# Side-chain swaps in a minibinder against a Ferroplasmaceae nucleotidyltransferase domain protein

The target is a polymerase beta nucleotidyltransferase domain-containing protein from Ferroplasmaceae, possibly a single domain of it.

Target sequence: MSSTINYIKKLDKQNKIKFIVNYGSYANGTFHNGSDIDLCIYYDGNQDERNKFRLNVLSEINDIFDVHIFQDLPLYIRFSVLKGKILYYKDKDIYDIFRKTIEEFEDYKRGYYDYINLEKIQ

Starting minibinder, 70 residues: MASEKTREKFREKAREYIRKEGNPPEYRALKFIVDFLPKDAKPKTAEEFNEYMDELERMFEEVRKEVLSE

The two are predicted to dock like this:
């Protein structure tokens, strides 16, 4: 694990990775031989730069790893990433990224509950 | 690894939060924990960060049980 993370960081020549998190079955101890090891990378670039970095990483590391870019995941998956195992973080920006993701998730849940209550009134 | 003073401060704040908000759902508990993280403090390693988060989550659940049993 740690050697793979160090290699990914070497591929990040512009130092744009904010964090790397292991999530899913490997992180929660339900891993088995048929499972991929899911890595989520926060890469501070535009959509094209993020996709190119993801594909480059996948081409350079062991195929037991699956790689996802945090900014490109659905909200409920991004929330689950926050509960994973942090393998690397650059600086305190990780706190703000986590907080903003939770706030977004909270707003989604609050809007859903408000919608359900309005239906019951009708 | 949080200091004893930090752990006591966390428990006090968590009690106040749970009493005011009622039994908060997981996403609000996680937000409380992340908001508690000091902006000035920086764990030296990712392992230390994970251990700190685990400790805060455990303490929050302990306080939740205490408050809900009152």
């Amino acid at each position: 694990m740690s050697s793979t993370i160090n290699y990914i960081k070497k591929l990040d020549k512009q130092n744009k990775i904010k964090f790397i998190v292991n999530y899913g079955s490997y992180a929660n101890g339900t891993f088995h031989n048929g499972s991929d090891i899911d890595l989520c990378i926060y890469y501070d670039g535009n959509q094209d730069e993020r996709n190119k970095f993801r594909l480059n990483v996948l081409s350079e590391i062991n195929d037991i790893f699956d790689v996802h870019i945090f900014q490109d995941l659905p909200l409920y998956i991004r929330f689950s990433v926050l509960k994973g195992k942090i393998l690397y973080y650059k600086d305190k920006d990780i706190y703000d990224i986590f907080r903003k993701t939770i706030e977004e998730f909270e707003d989604y849940k609050r809007g859903y509950y408000d919608y359900i209550n309005l239906e019951k009134i009708q | 690894m949080a200091s004893e003073k930090t752990r006591e401060k966390f428990r006090e704040k968590a009690r106040e939060y749970i009493r005011k908000e009622g039994n908060p759902p997981e996403y609000r508990a996680l937000k409380f924990i992340v908001d508690f993280l000091p902006k000035d403090a920086k764990p030296k390693t990712a392992e230390e960060f994970n251990e700190y988060m685990d400790e805060l989550e455990r303490m929050f659940e302990e306080v939740r049980k205490e408050v809900l049993s009152e």

The site combines a helical surface with a neighboring strand. The binder's second helix lays Y27, L30, V34 and L37 across the target's helices, while its E26, R28 and D35 form salt bridges with target K83, E106 and R99, respectively. The binder's third helix brings A46, F49 and N50 against the target strand running from K85 to Y89.

Everything said here about structure and binding comes from computational prediction, not measurement. Each candidate is built on and compared with the parent sequence, meaning the best design so far.

## Y27K and V34F

The predicted effect of Y27K with V34F is strongly unfavorable for binding. In the parent sequence, Y27 rests against target F79, F105, E106 and K109, and V34 fits against target R99 and I102. The candidate cannot be placed reliably on the target, so its contacts are unknown. Lysine may be repelled by target K109, or phenylalanine may be too bulky for the valine's place. Neither swap is kept.

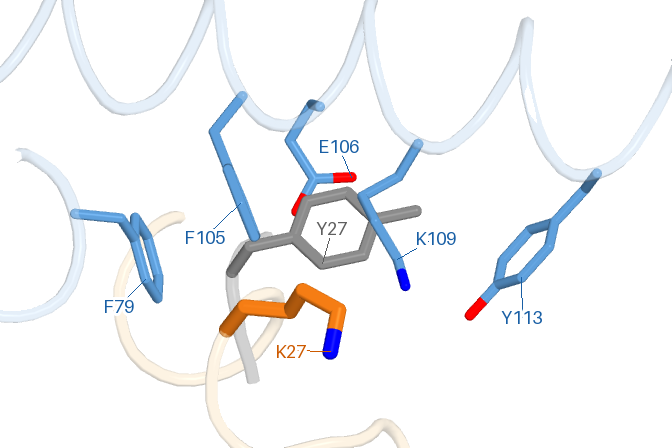
Y27K beside target F79, F105, E106, K109 and Y113, with the old side chain in gray, the new one in orange and target residues in blue. Throughout, dashed lines are the polar contacts of just the one model drawn; the description keeps to bonds found in a majority of the models.

## T45D

The T45D variant is expected to bind about as strongly as the parent sequence. This loop position only grazes target Y89 with either side chain, which probably explains why the added charge matters so little. T45 stays.

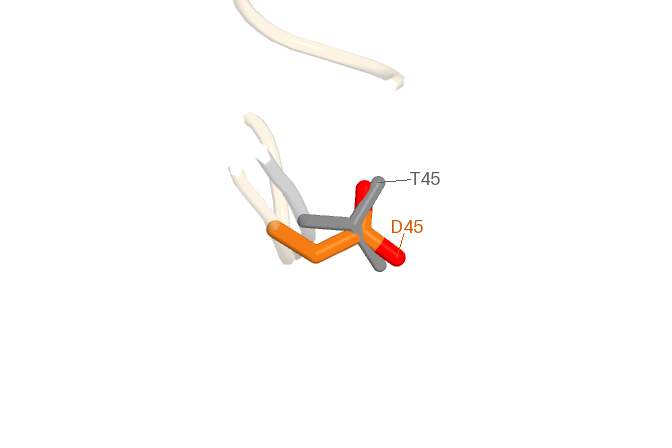
T45D, with no target residue near enough to draw.

## N50I

Against the target, the N50I form is predicted to perform far worse than the parent sequence. N50 lies against target K85 and I86 and hydrogen-bonds to the backbone of I86. An exposed strand backbone favors a polar partner, a role that isoleucine's side chain cannot fill. That loss may be why no dependable binding arrangement emerges, and N50 is retained.

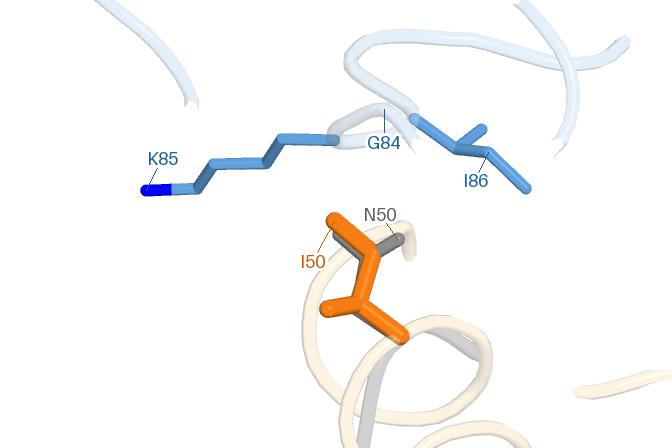
N50I, laid onto the earlier design's pose, beside target G84, K85 and I86.

## K9L and Y27S

Together, K9L and Y27S have a roughly neutral computed effect on binding. Position 9, in the binder's first helix, has no lasting contact with the target before or after. S27 still touches target F79 and F105, and it hydrogen-bonds to target E106 and K109, where tyrosine offered packing. Those bonds may compensate for the missing ring. The parent sequence is unchanged.

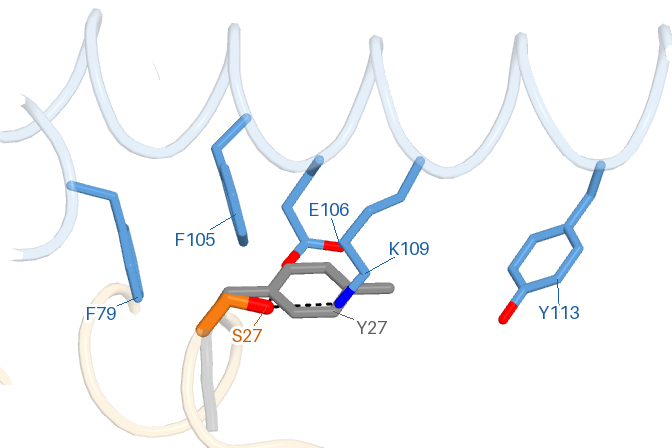
Y27S among target F79, F105, E106, K109 and Y113.

## K31N and D35Y

The K31N/D35Y variant is predicted to bind much less strongly. In the second helix, N31 keeps the contact with target I102 and adds a hydrogen bond to target E106, while Y35 leans on target R99 without aspartate's salt bridge. Binder V34 gains contact with target F98, but binder R28 now sits near the like charge of target R110. Poorer charge pairing plausibly outweighs the gains, though neither swap can be blamed alone. Both are dropped.

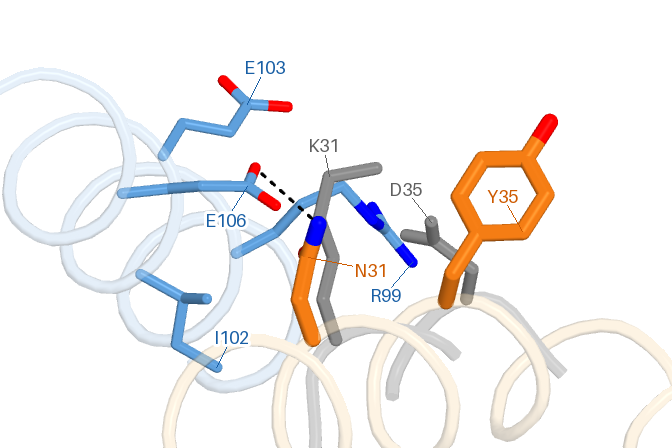
K31N and D35Y facing target R99, I102, E103 and E106.

## R28E and D35K

The R28E/D35K form performs far worse than the parent sequence in the model. These charge reversals remove the salt bridges from binder R28 to target E106 and from binder D35 to target R99. E28 finds no stable partner, while binder K35 and K31 both pair with target E106. Binder Y27 also loses touch with target E106, and binder L37 with target Y95. The new bridges apparently cannot make up for these losses, so the starting design remains the parent sequence.

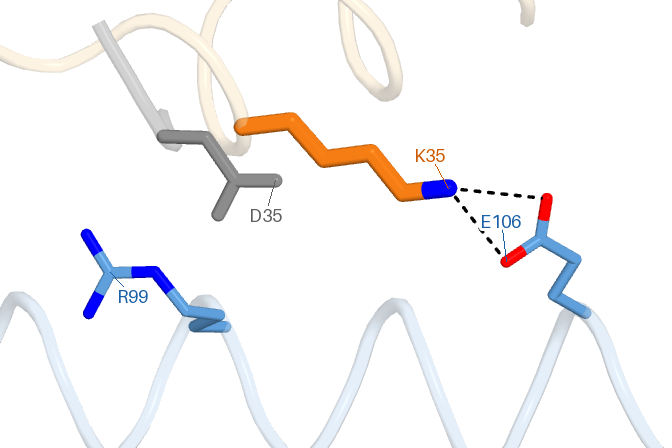
D35K with target R99 and E106.

## D35E and F49M

The predicted effect of D35E with F49M is favorable for binding. E35 gives up the bridge to target R99 and lies near the like charge of target E103. In the third helix, M49 keeps phenylalanine's contacts with target Y89 and Y95 but loses I86. Both changes look like costs, so the local contacts do not explain the gain, although a new salt bridge from binder K31 to target E106 may contribute. Both swaps enter the parent sequence.

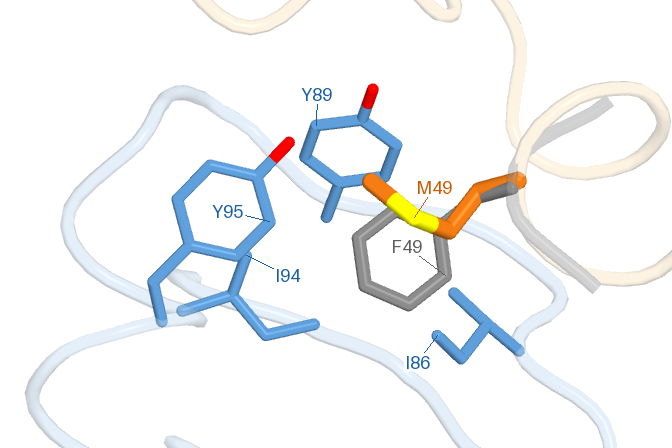
F49M among target I86, Y89, I94 and Y95.

## L56A

The L56A variant is expected to bind more strongly. Neither leucine nor alanine makes steady contact with the target from this third-helix position. Elsewhere, binder M49 now reaches target I86, while binder A46 loses target L87. A smaller side chain may let the helix settle differently against the strand, an indirect effect that the contacts only suggest. L56A is carried forward.

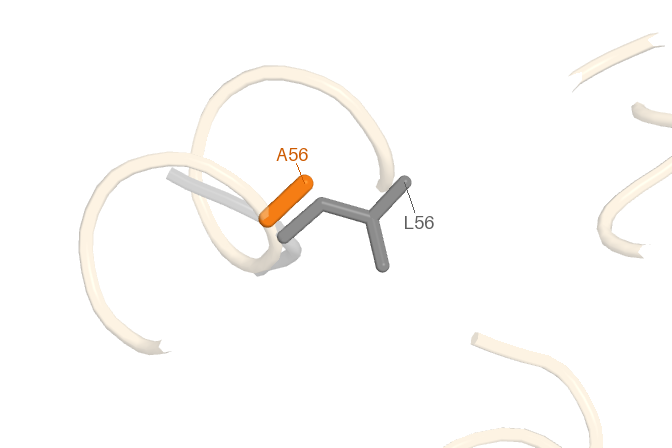
L56A, with no target residue close enough to be shown.

## Y27R

Against the target, the Y27R form is computed to perform far worse than the parent sequence. Tyrosine's seat on target F79, F105, E106 and K109 gives way to a complex too uncertain to interpret. Serine was tolerated here, so losing the ring is an unlikely explanation by itself. A long, positive side chain near target K109 is a better suspect, and it also fits the earlier candidate containing Y27K. Y27 stays.

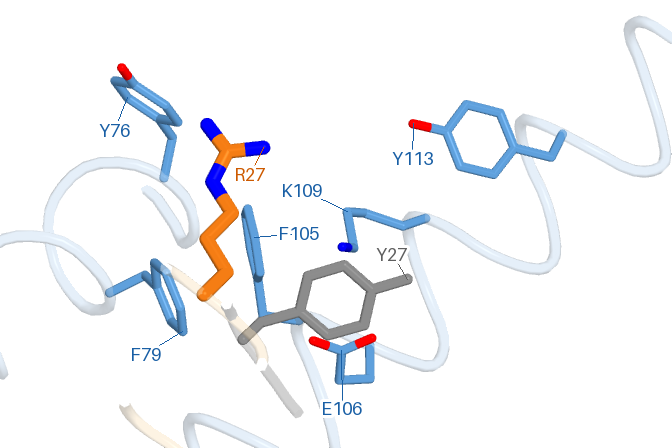
Y27R beside target Y76, F79, F105, E106, K109 and Y113.

## V34L

The modelled effect of V34L is unfavorable for binding. In the current parent sequence, V34 nestles against target F98, R99 and I102, whereas leucine touches only F98. Binder L30 also loses target F79, and binder M49 loses target I86. Binder A46 regains target L87 and binder E35 moves clear of target E103, but apparently to little benefit. The longer side chain may nudge the binder out of its close fit, and valine is retained.

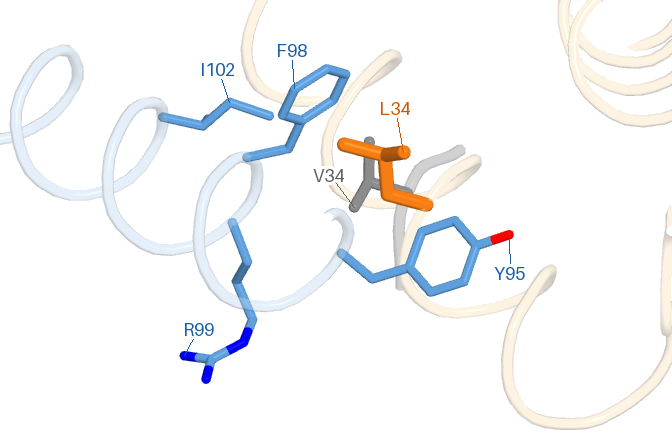
V34L facing target Y95, F98, R99 and I102.

## L30D and M49F

The L30D/M49F variant is predicted to bind much less strongly. L30 covers a hydrophobic patch formed by target F79, L82 and I102, which aspartate abandons for a salt bridge with target K83. F49 keeps methionine's contacts and adds target F98. Since packing grows at position 49, the likelier cause is the charge placed beside a nonpolar patch at position 30, though this pair cannot prove it. Neither swap is kept.

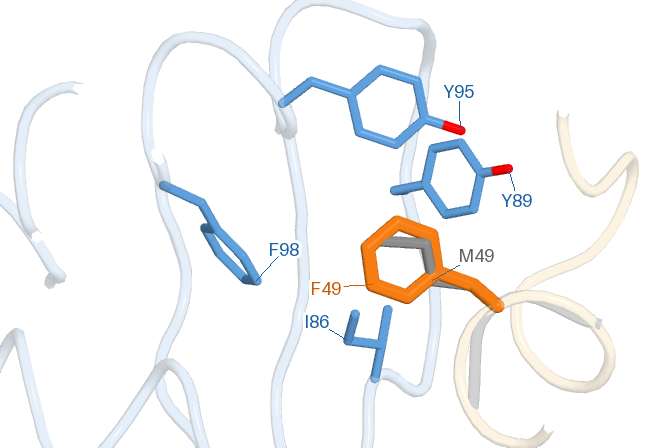
M49F among target I86, Y89, Y95 and F98.

## L30Q

The L30Q form is expected to perform worse than the parent sequence. Glutamine still reaches target F79 but loses L82 and I102. Even an uncharged polar residue is costly here, which supports the inference that this patch needs a hydrophobic partner. L30 stays.

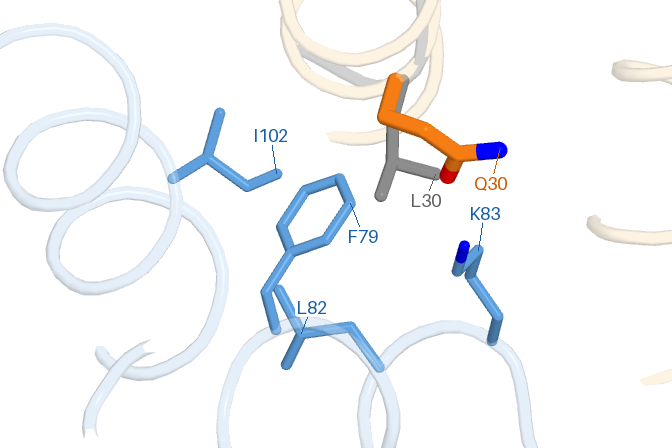
L30Q beside target F79, L82, K83 and I102.

## M49F and M53R

M49F with M53R has a favorable predicted effect on binding. F49 adds target I94 and F98 to methionine's contacts with I86, Y89 and Y95, as suits a broad ring in a largely aromatic pocket. One helical turn along, M53 only brushes target L82, whereas R53 lies along target K83 and hydrogen-bonds to the backbone of L82 and G84. Arginine has both the reach and the donor groups to engage backbone carbonyls.

Elsewhere, binder K31 forms a salt bridge with target E103, binder E35 is no longer close to that like charge, and binder V34 trades target R99 for Y95. Neither swap is tested alone, so the credit belongs to the pair, and both enter the parent sequence.

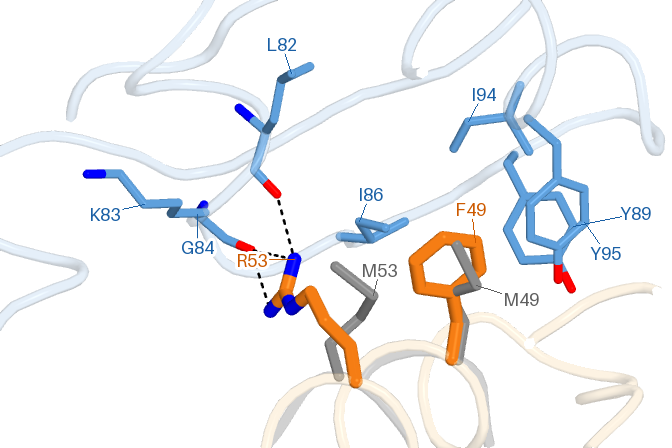
M49F and M53R with target L82, K83, G84, I86, Y89, I94 and Y95.

## L37Q and F49M

The L37Q/F49M variant is computed to bind less strongly. L37 presses on target Y95, which glutamine hardly reaches, and neighboring binder P38 loses that contact too. M49 keeps target Y89 and Y95 but gives up I86, I94 and F98. Binder A46 also loses target Y89, and binder R53 shifts its packing from target K83 to I86. Thinner hydrophobic packing is a reasonable explanation, but F49M also appeared in an improved candidate, so its effect may depend on context. Both swaps are dropped.

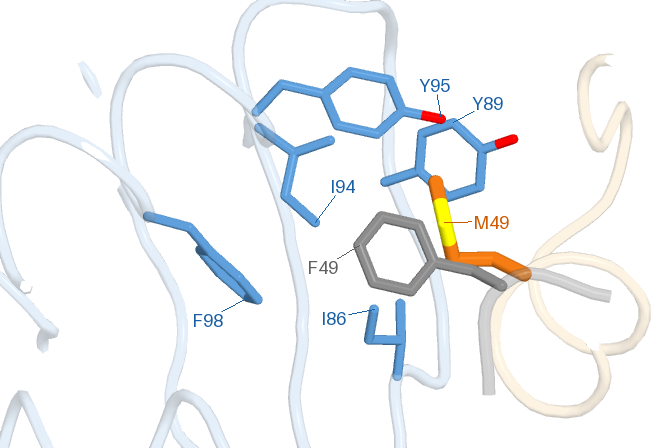
F49M beside target I86, Y89, I94, Y95 and F98.

## Y27S and E35K

Against the target, the Y27S/E35K form is predicted to perform on a par with the parent sequence. S27 keeps tyrosine's contacts with target F79 and F105, though not those with E106 and K109. By now E35 only skims target R99, and K35 has no regular partner, so the reversal may have little to disrupt. The bridges from binder R28 to target E106 and from binder K31 to target E103 vanish without an evident net cost. The parent sequence stands.

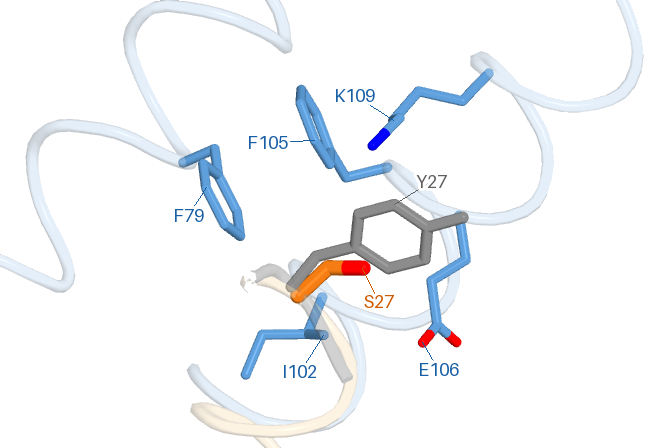
Y27S with target F79, I102, F105, E106 and K109.

## L37G and N50E

The computed effect of L37G with N50E is strongly unfavorable for binding, and the model finds no trustworthy placement for the binder. Glycine removes the side chain that covers target Y95 and may loosen the second helix. Glutamate, unlike asparagine, cannot donate a side-chain hydrogen bond to the backbone of target I86. Either could contribute, and neither is kept.

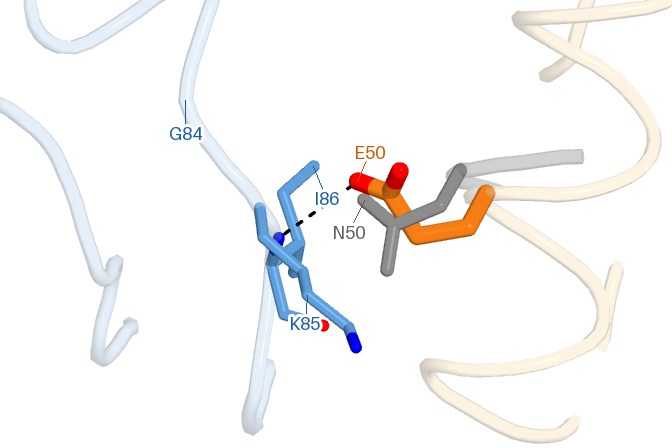
N50E beside target G84, K85 and I86.

## The final design

The best design overall comes from the M49F/M53R candidate: MASEKTREKFREKAREYIRKEGNPPEYRALKFIVEFLPKDAKPKTAEEFNEYRDEAERMFEEVRKEVLSE

It differs from the start by D35E, M53R and L56A, with position 49 back at phenylalanine. Its interface is modelled with confidence, and it is predicted to bind far better than the starting design.

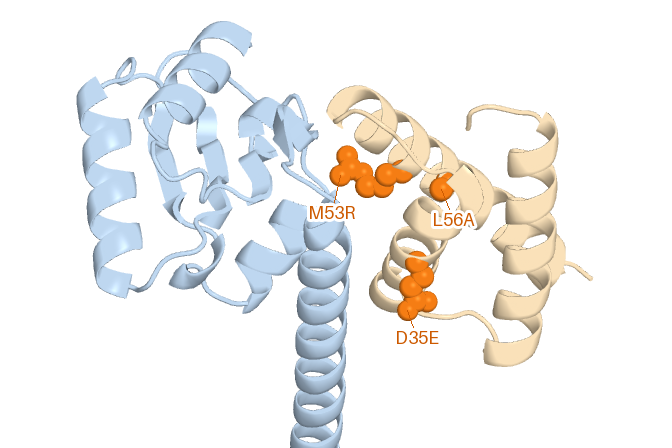
The final complex, with the target in pale blue, the binder in pale orange and the side chains that differ from the start as orange spheres.

## What this target wants from a binder

The predictions favor a closely fitted hydrophobic center. Binder L30 covers target F79, L82 and I102, and a compact V34 sits against target Y95, F98 and I102. Binder L37 rests on target Y95, and binder F49 fills the pocket of target I86, Y89, I94, Y95 and F98, although the evidence for these last two positions comes only from paired swaps.

Beside that center, they favor polar side chains that engage the target's backbone: N50 at target I86, and R53, introduced together with F49, at target L82 and G84. They also prefer alanine to leucine at binder position 56, away from direct contact. Position 27 appears to accept tyrosine or serine against target F79 and F105, and individual salt bridges at the rim seem negotiable.

The changes predicted to weaken binding are a long positive side chain at binder position 27, a polar or charged one at 30, extra bulk at 34 and replacement of the asparagine at 50. The paired swaps also argue against stripping the leucine from 37, or disturbing the charge at 35 together with that at 28 or 31.